The target is a bacterial DUF4926 domain-containing protein.

Target sequence: MDKTLNPYVVVRVLRLVGQADDYDGWGVNQRAPAVGDMGTLLDVLAAPGVADRYVVESSDGNGTTVWLGDFLADELEVVQTA

Starting minibinder sequence: SLEELLRRVLGPENAARAREAFERGPTEEQADELYRRVDRYVDAGGSPRDASIVFRVIKFMQRVAEAAR

Predicted starting complex, target first:
């Protein structure tokens, strides 16, 4: 039953190489992502000829969304598989 | 699912177009219309979290359009 990386994997932000609005949550973000933050992978967006984008949500201890953003693969590292 | 979320936020016709747009990308006018639908969803009481995720999908579709140029 082994599969490629599935949603809900826990990731850590290693670097931020995108534009600030790549990490804007359309009014839902309490703050922008920062290096060292951890979040849950919600989905992967892929199309031919375009770099994959990883949609990640970081939540506080109560489960409230701190930020949503999309990231390139090299901006993240896997911390925990689902 | 992402497909169901797109249908809920954008409506079934626009969700179907969004799927097709992954291959070609939207025009600027099409993207503007999709963003307006996200705004209307939230204005009508829809979840801002849902809207944020769909916003990410629309941005990705615009990247597809840029790459096709």
């Amino acid at each position: 039953m082994d599969k490629t990386l599935n949603p809900y994997v826990v990731v850590r932000v290693l670097r931020l190489v995108g534009q600030a609005d790549d990490y804007d949550g359309w009014g839902v973000n309490q703050r922008a992502p920062a290096v060292g933050d951890m979040g849950t992978l919600l989905d992967v967006l892929a199309a031919p000829g375009v770099a994959d984008r990883y949609v990640v949500e970081s939540s506080d201890g109560n489960g409230t969304t701190v930020w949503l953003g999309d990231f390139l693969a090299d901006e993240l590292e896997v911390v925990q598989t689902a | 699912s992402l497909e169901e979320l797109l249908r809920r936020v954008l409506g079934p016709e626009n969700a179907a177009r969004a799927r097709e747009a992954f291959e070609r990308g939207p025009t600027e006018e099409q993207a503007d219309e999709l963003y307006r639908r996200v705004d209307r969803y939230v204005d009508a009481g829809g979840s801002p979290r849902d809207a944020s995720i769909v916003f990410r999908v629309i941005k990705f579709m615009q990247r597809v359009a840029e790459a096709a140029r």

All structures and binding effects described here come from computation, not from measurement.

Q: What verdict do the predictions give the binder mutations I53V and R63M?

A: Neutral; predicted binding is flat, and the starting sequence remains the working design. Both positions lie on helix 4. The shorter V53 keeps the target's L68 but no longer reaches L42. M63 still rests against the target's R53, removing a meeting of positive charges but also giving up salt bridges to D22 and D70. The gains and losses may offset each other.

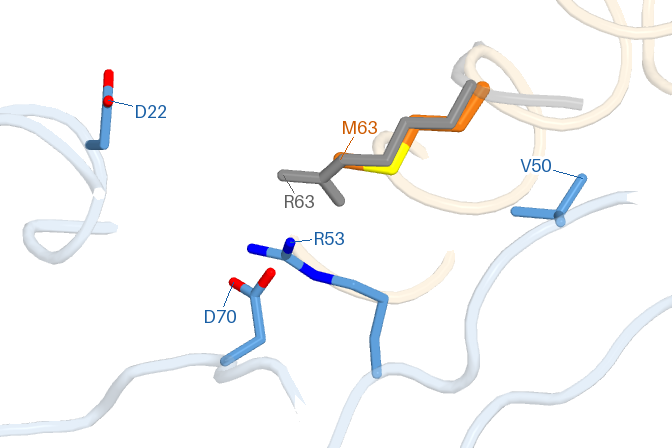
R63M is shown with the old side chain in gray, the new one in orange, and target residues D22, V50, R53 and D70 in blue. Here and below, any dashes link polar atoms that lie close in one sampled model; some don't hold up in repeat predictions, and the text doesn't count them.

Q: Is the variant with F60I and A67L predicted to bind more tightly than the working design?

A: No; predicted binding is far weaker, and the pair is dropped. On helix 4, F60 lies against a largely nonpolar target patch made of L45, A46, A47, V50 and R53, while A67 only grazes the target's G49 and V50. The variant cannot be placed reliably on the target. Isoleucine may cover the patch less well than a flat ring, though A67L could contribute.

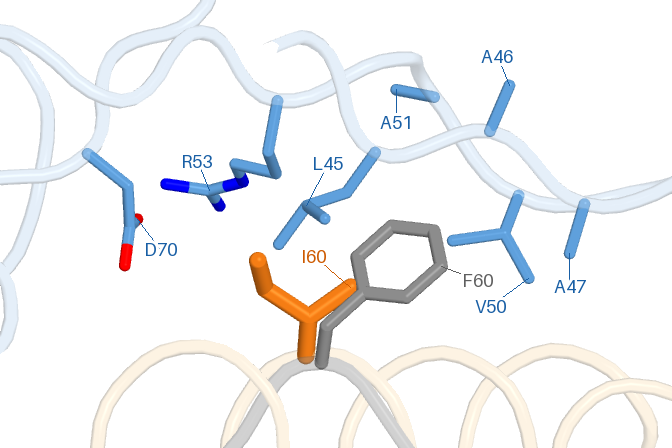
F60I is overlaid on the earlier design's pose, near target residues L45, A47, V50 and R53.

Q: Do R56K and F60W make this a weaker binder in the model?

A: No, predicted binding is about unchanged, and neither is kept. R56, on helix 4, hydrogen bonds to the target backbone at D22 and D24 and forms a salt bridge with D70. K56 retains the salt bridge but not the backbone bonds. W60 covers much the same target patch as F60, apart from V50, which may be why the larger ring is tolerated here.

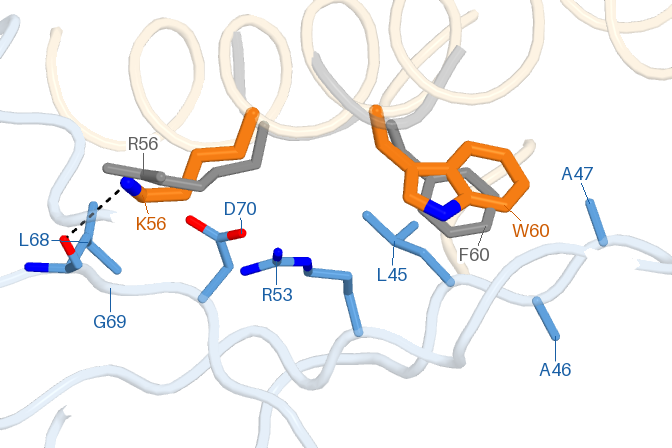
R56K and F60W appear with target residues L45, A47, R53, L68, G69 and D70.

Q: Assume D39E and R56H are introduced. Is binding predicted to drop?

A: No, it is predicted to rise, and both enter the working design. On helix 3, E39 touches the target's W26 just as D39 does. Position 56 changes more: histidine trades arginine's bonds to the target's D22 and D24, and its salt bridge, for hydrogen bonds to the L68 backbone and to D70. A compact polar ring may suit this target strand, although this step alone cannot separate the mutations.

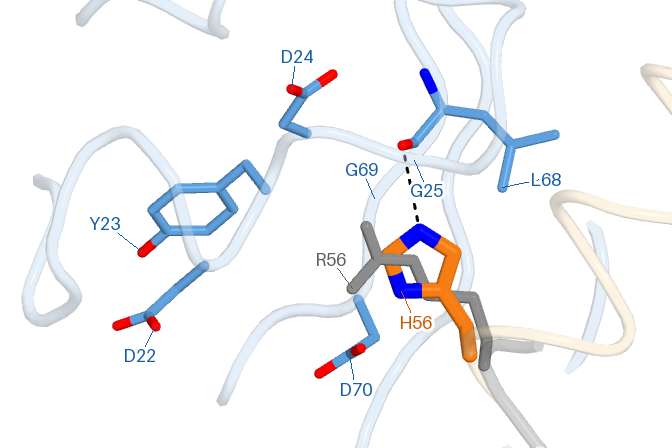
R56H is shown among target residues D22, Y23, D24, L68, G69 and D70.

Q: Is the variant with F55Y and Q62E a weaker or stronger partner for the target?

A: Apparently neither, according to the prediction, so the working design stands. Both sites are on helix 4. Y55 lies against the target's G25 and W26 as F55 does, with no new bond from its hydroxyl. Position 62 makes no lasting contact with the target in either form.

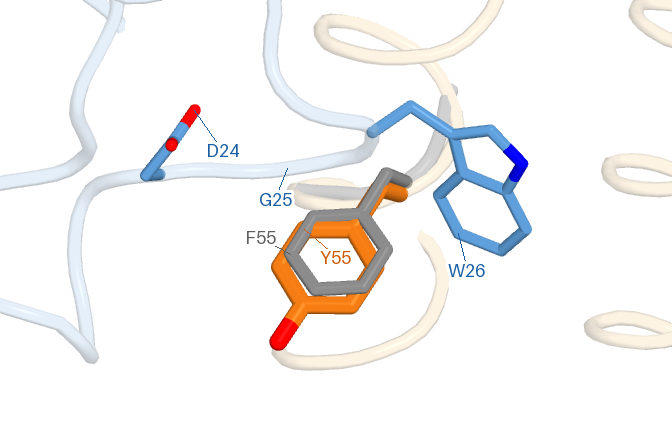
F55Y is shown beside target residues D24, G25 and W26.

Q: What is the verdict on F60D with R63E?

A: Strongly unfavourable; predicted binding falls sharply, and both are discarded. Glutamate at 63 might seem a good match for the target's nearby R53, but the variant finds no dependable binding position. A likely reason is that D60 puts a small charged group, costly to remove from water, where a ring covers the target's L45, A47 and V50. R63E may add to the loss.

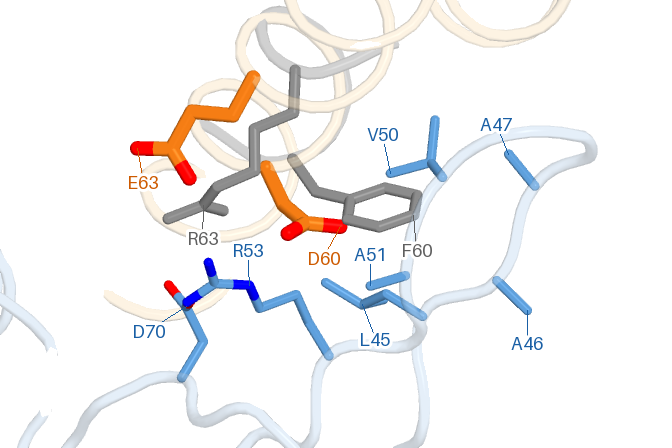
F60D and R63E are overlaid on the earlier design's pose, with target residues L45, V50, R53 and D70.

Q: Is the S52F variant expected to bind more tightly than the working design?

A: No; modelled binding is weaker, so serine stays. S52, on helix 4, sits against the target's V28. Phenylalanine meets the target's G25 and L68 instead, and the binder's E39 loses touch with the target's W26. The bulky ring may disturb the fit around this target loop.

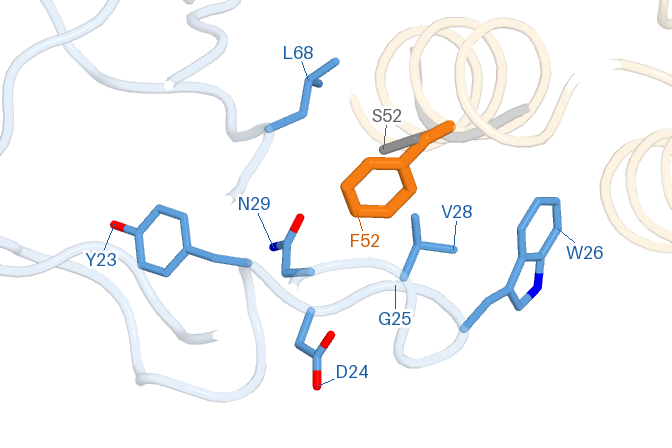
S52F appears with target residues G25, W26, V28 and L68.

Q: Do F60N and R63T weaken predicted binding?

A: Yes, greatly, and neither is kept. The model cannot settle on a placement for this variant. Both replacements are uncharged, so added negative charge is not needed for such a loss. Together with the isoleucine and aspartate variants, this suggests that the target patch around L45 and V50 needs a broad ring at binder position 60, though each variant carries a second mutation.

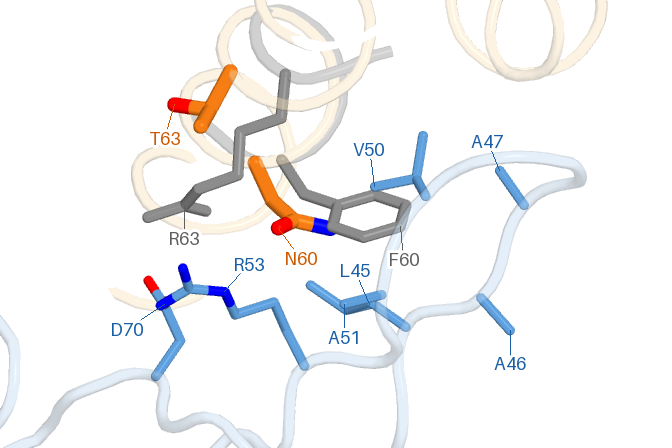
F60N and R63T are overlaid on the earlier design's pose, near target residues L45, V50, R53 and D70.

Q: Suppose E39D is introduced. Is binding predicted to drop?

A: No, it is predicted to stay level, and E39 remains. Either acidic side chain leans on the target's W26 from helix 3. Because this step undoes D39E while keeping H56, it points to R56H as the source of that pair's gain.

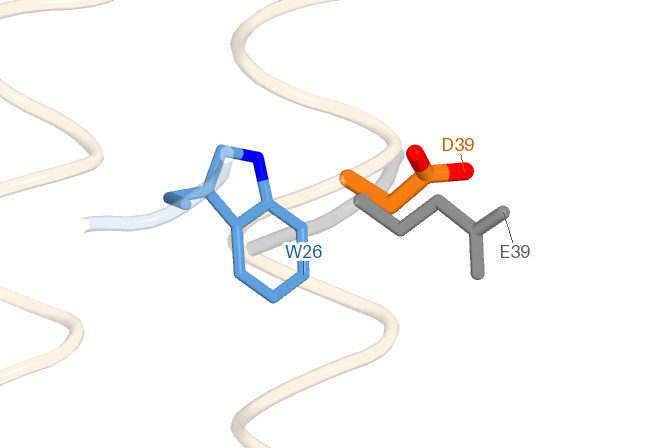
E39D is shown next to target residue W26.

Q: Do K59R and M61L make a weaker or stronger partner for the target?

A: Stronger, it appears from the prediction, and both helix 4 mutations join the working design. The contacts do not explain why. K59 hydrogen bonds to the target's D22 backbone and pairs with D70, whereas R59 only brushes the target's D21 and D22 in this model. Neither methionine nor leucine at 61 consistently reaches the target.

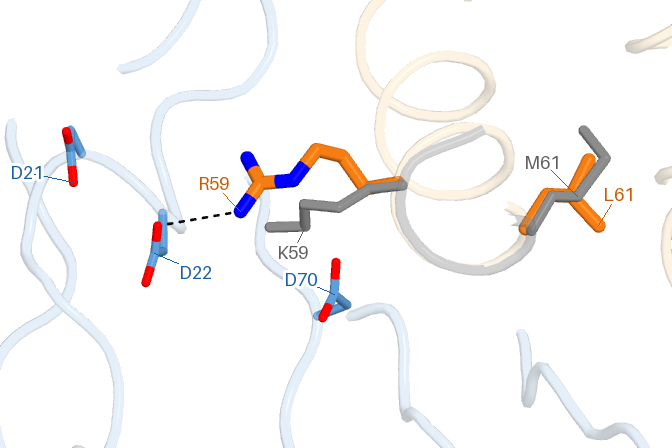
K59R and M61L appear with target residues D21, D22 and D70.

Q: What verdict would you give P48Y with F60W?

A: Very unfavourable; computed binding goes down steeply, and the pair is rejected. On helix 4, P48 skims the target's W26 and V28, and Y48 settles against V28. W60 loses the target's V50, while the binder's S52 and H56 part from the target's V28 and Y23, respectively. Since F60W is tolerated alongside R56K, crowding by Y48 is plausible, but unproven.

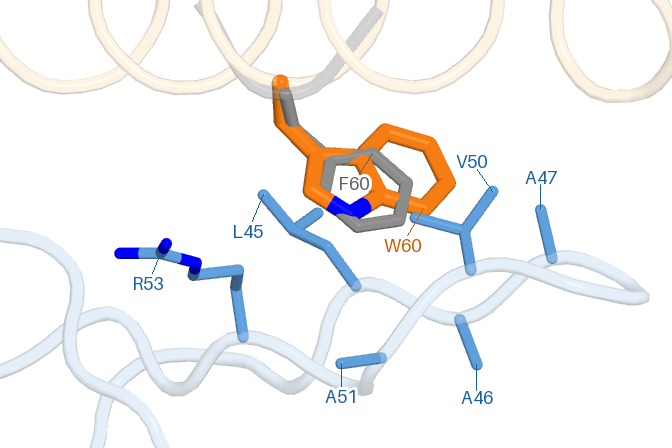
F60W is shown against target residues L45, A46, A47, V50 and R53.

Q: In the model, does the H56N variant bind more tightly than the working design?

A: No; predicted binding is weaker, and histidine stays. H56 touches the target's Y23, L68, G69 and D70, hydrogen bonding to the L68 backbone and to D70. Of these, asparagine keeps only the G69 contact. A new bond from the binder's S52 to the target's G25 backbone apparently does not compensate. Polarity alone seems insufficient without histidine's reach and shape.

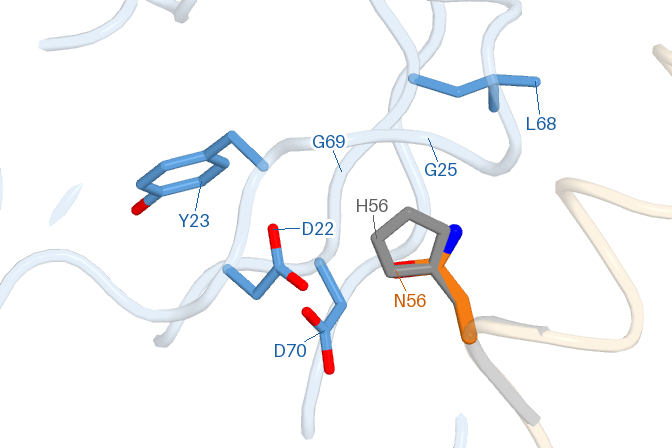
H56N appears among target residues Y23, G25, L68, G69 and D70.

Q: Do I53F and F60W make this a weaker binder?

A: Yes, weaker by prediction, so neither is adopted. The binder's I53 spans the target's L42 and L68, a natural match for a branched nonpolar side chain. F53 leaves L68 and meets the target's L42, D43 and V55. W60 keeps the whole F60 patch and extends to the target's A51 and D52. Wider contact need not mean better fit, and either mutation could be responsible.

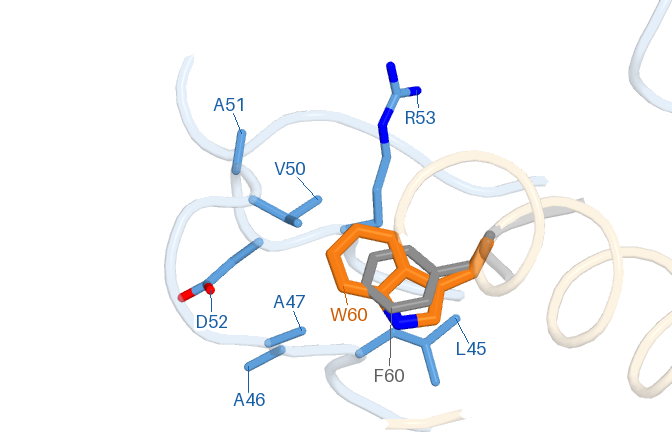
F60W is shown with target residues L45, A47, V50, A51, D52 and R53.

Q: Assume L2I and V42F are made. Is binding predicted to fall?

A: No, it is predicted to hold level, and the working design is unchanged. Position 2 on helix 1 still touches the target's D43, and position 42 on helix 3 still meets the target's W26. The larger F42 finds no new partner, while the binder's S52 and H56 lose the target's V28 and Y23 at no evident net cost.

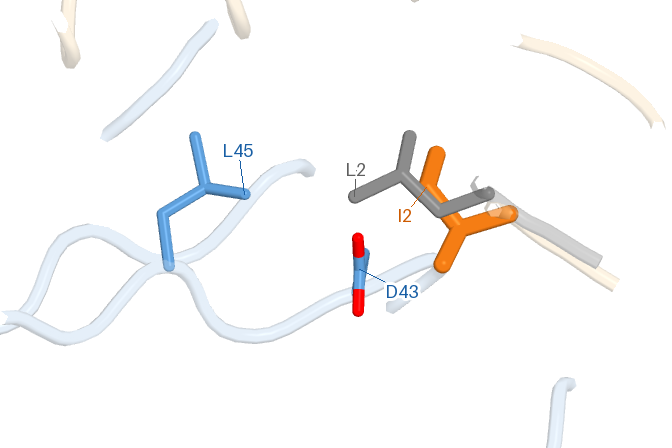
L2I is shown near target residues D43 and L45.

Q: Is the F55A variant a weaker or stronger partner for the target?

A: Stronger, the prediction suggests, and A55 is carried forward. In the working design's model, F55 touches only the target's G25, whereas alanine meets both G25 and W26. The neighbouring H56 loses the target's Y23 but now contacts G25 and hydrogen bonds to its backbone. Removing the ring may let this target loop approach helix 4 more closely, which tyrosine would not allow.

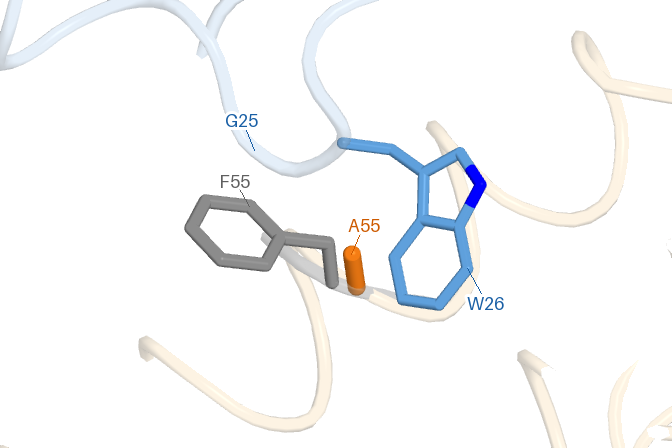
F55A appears beside target residues G25 and W26.

Q: What is the verdict on R19L with V42W?

A: Favourable; predicted binding goes up, and both enter the working design. V42 touches only the target's W26, while tryptophan spans W26 and V28, a reach that phenylalanine lacks. Elsewhere, the binder's V64 gains the target's A47, and its L2 leaves the target's D43. Position 19, on helix 2, has no stable target contact before or after. The broad W42 ring is the likelier cause, though it is not tested alone.

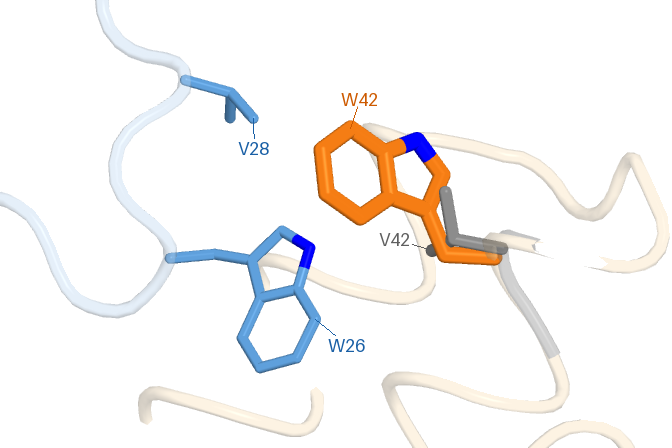
V42W is shown with target residues W26 and V28.

Q: Is the variant with W42Y and A51K expected to bind more tightly than the working design?

A: No; computed binding is weaker, and both are set aside. Y42 loses tryptophan's hold on the target's W26 and V28. On helix 4, K51 keeps alanine's contact with W26 and adds a hydrogen bond to its backbone. The binder's Y35 also reaches W26, but its V38 and E39 let go. The mutations seem to rearrange the nonpolar seat for W26 at a cost the new contacts do not repay.

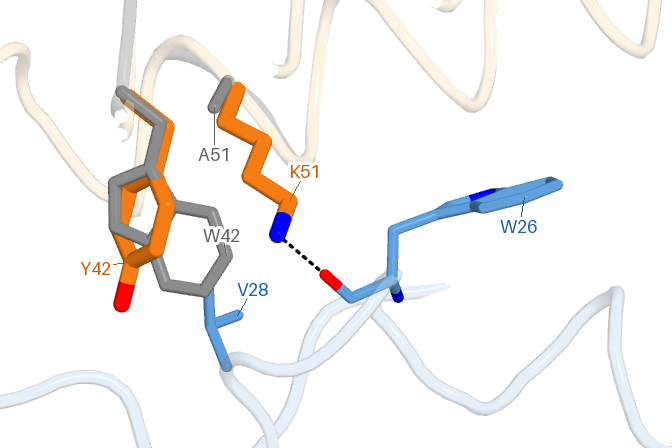
A51K and W42Y appear beside target residues W26 and V28.

Q: Do V38W and R59H weaken the binder in the model?

A: Yes, predicted binding is weaker, and neither is retained. W38, on helix 3, still touches the target's W26, but the binder's E39 and A51 no longer do, suggesting crowding. In the current working design, R59 bonds to the target's D22 backbone and forms a salt bridge with D70. The shorter, mostly neutral histidine makes no lasting contact. Either change could account for the decline.

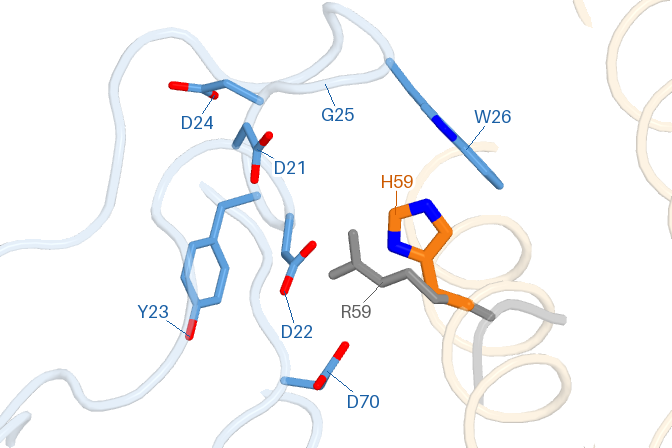
R59H is shown with target residues D21, D22, W26 and D70.

Q: Suppose E39A and F60D are introduced. Is binding predicted to drop?

A: Yes, it is predicted to drop a long way, and the working design stands. The binder adopts a different pose: position 39 moves from the target's W26 to V50, and D60 has no consistent target contact. This fits the idea that the ring at 60 anchors the binder, although E39A may play a part.

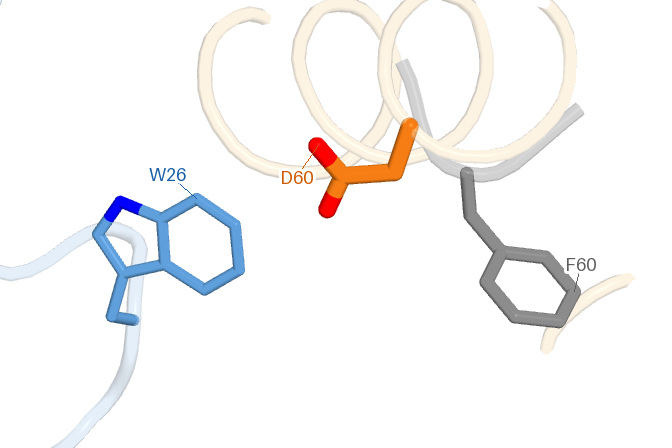
F60D is shown with the old binder laid onto the new pose and target residue W26 drawn.

Q: Which design comes out best overall?

A: The one carrying R19L, D39E, V42W, F55A, R56H, K59R and M61L. It is predicted to bind far better than the starting design, and its interface is modelled with confidence.

Final sequence: SLEELLRRVLGPENAARALEAFERGPTEEQADELYRRVERYWDAGGSPRDASIVAHVIRFLQRVAEAAR

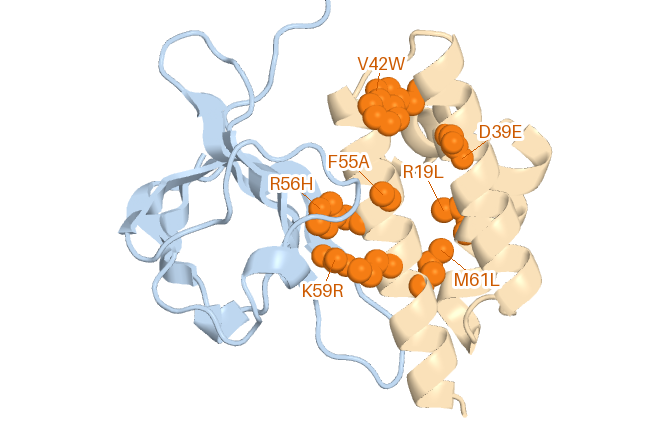
The whole final complex shows the target in pale blue, the binder in pale orange, and side chains that differ from the start as orange spheres.

Q: What does this target want from a binder?

A: The predictions favour an aromatic anchor, preferably phenylalanine, at binder position 60, covering the target patch around L45, A47 and V50. The binder's nonpolar I53, V57 and V64 extend that contact along helix 4. They also favour a seat for the target's W26, built from the binder's V38, an acidic residue at 39, a broad W42 and the small A51 and A55.

For polar contacts, the models prefer histidine at 56, bonding to the target's D70 and the backbone of G25 and L68. In the best design, the binder's R49 pairs with the target's E57, and its R59 and R63 pair with the target's D70.

Above all, the predictions argue against a small or nonaromatic residue at 60, and no variant with tryptophan there improves. They also disfavour phenylalanine at 52 and asparagine at 56. Less certainly, since these come from paired mutations, they discourage added bulk at 38, 48, 51 and 53, tyrosine at 42 and histidine at 59.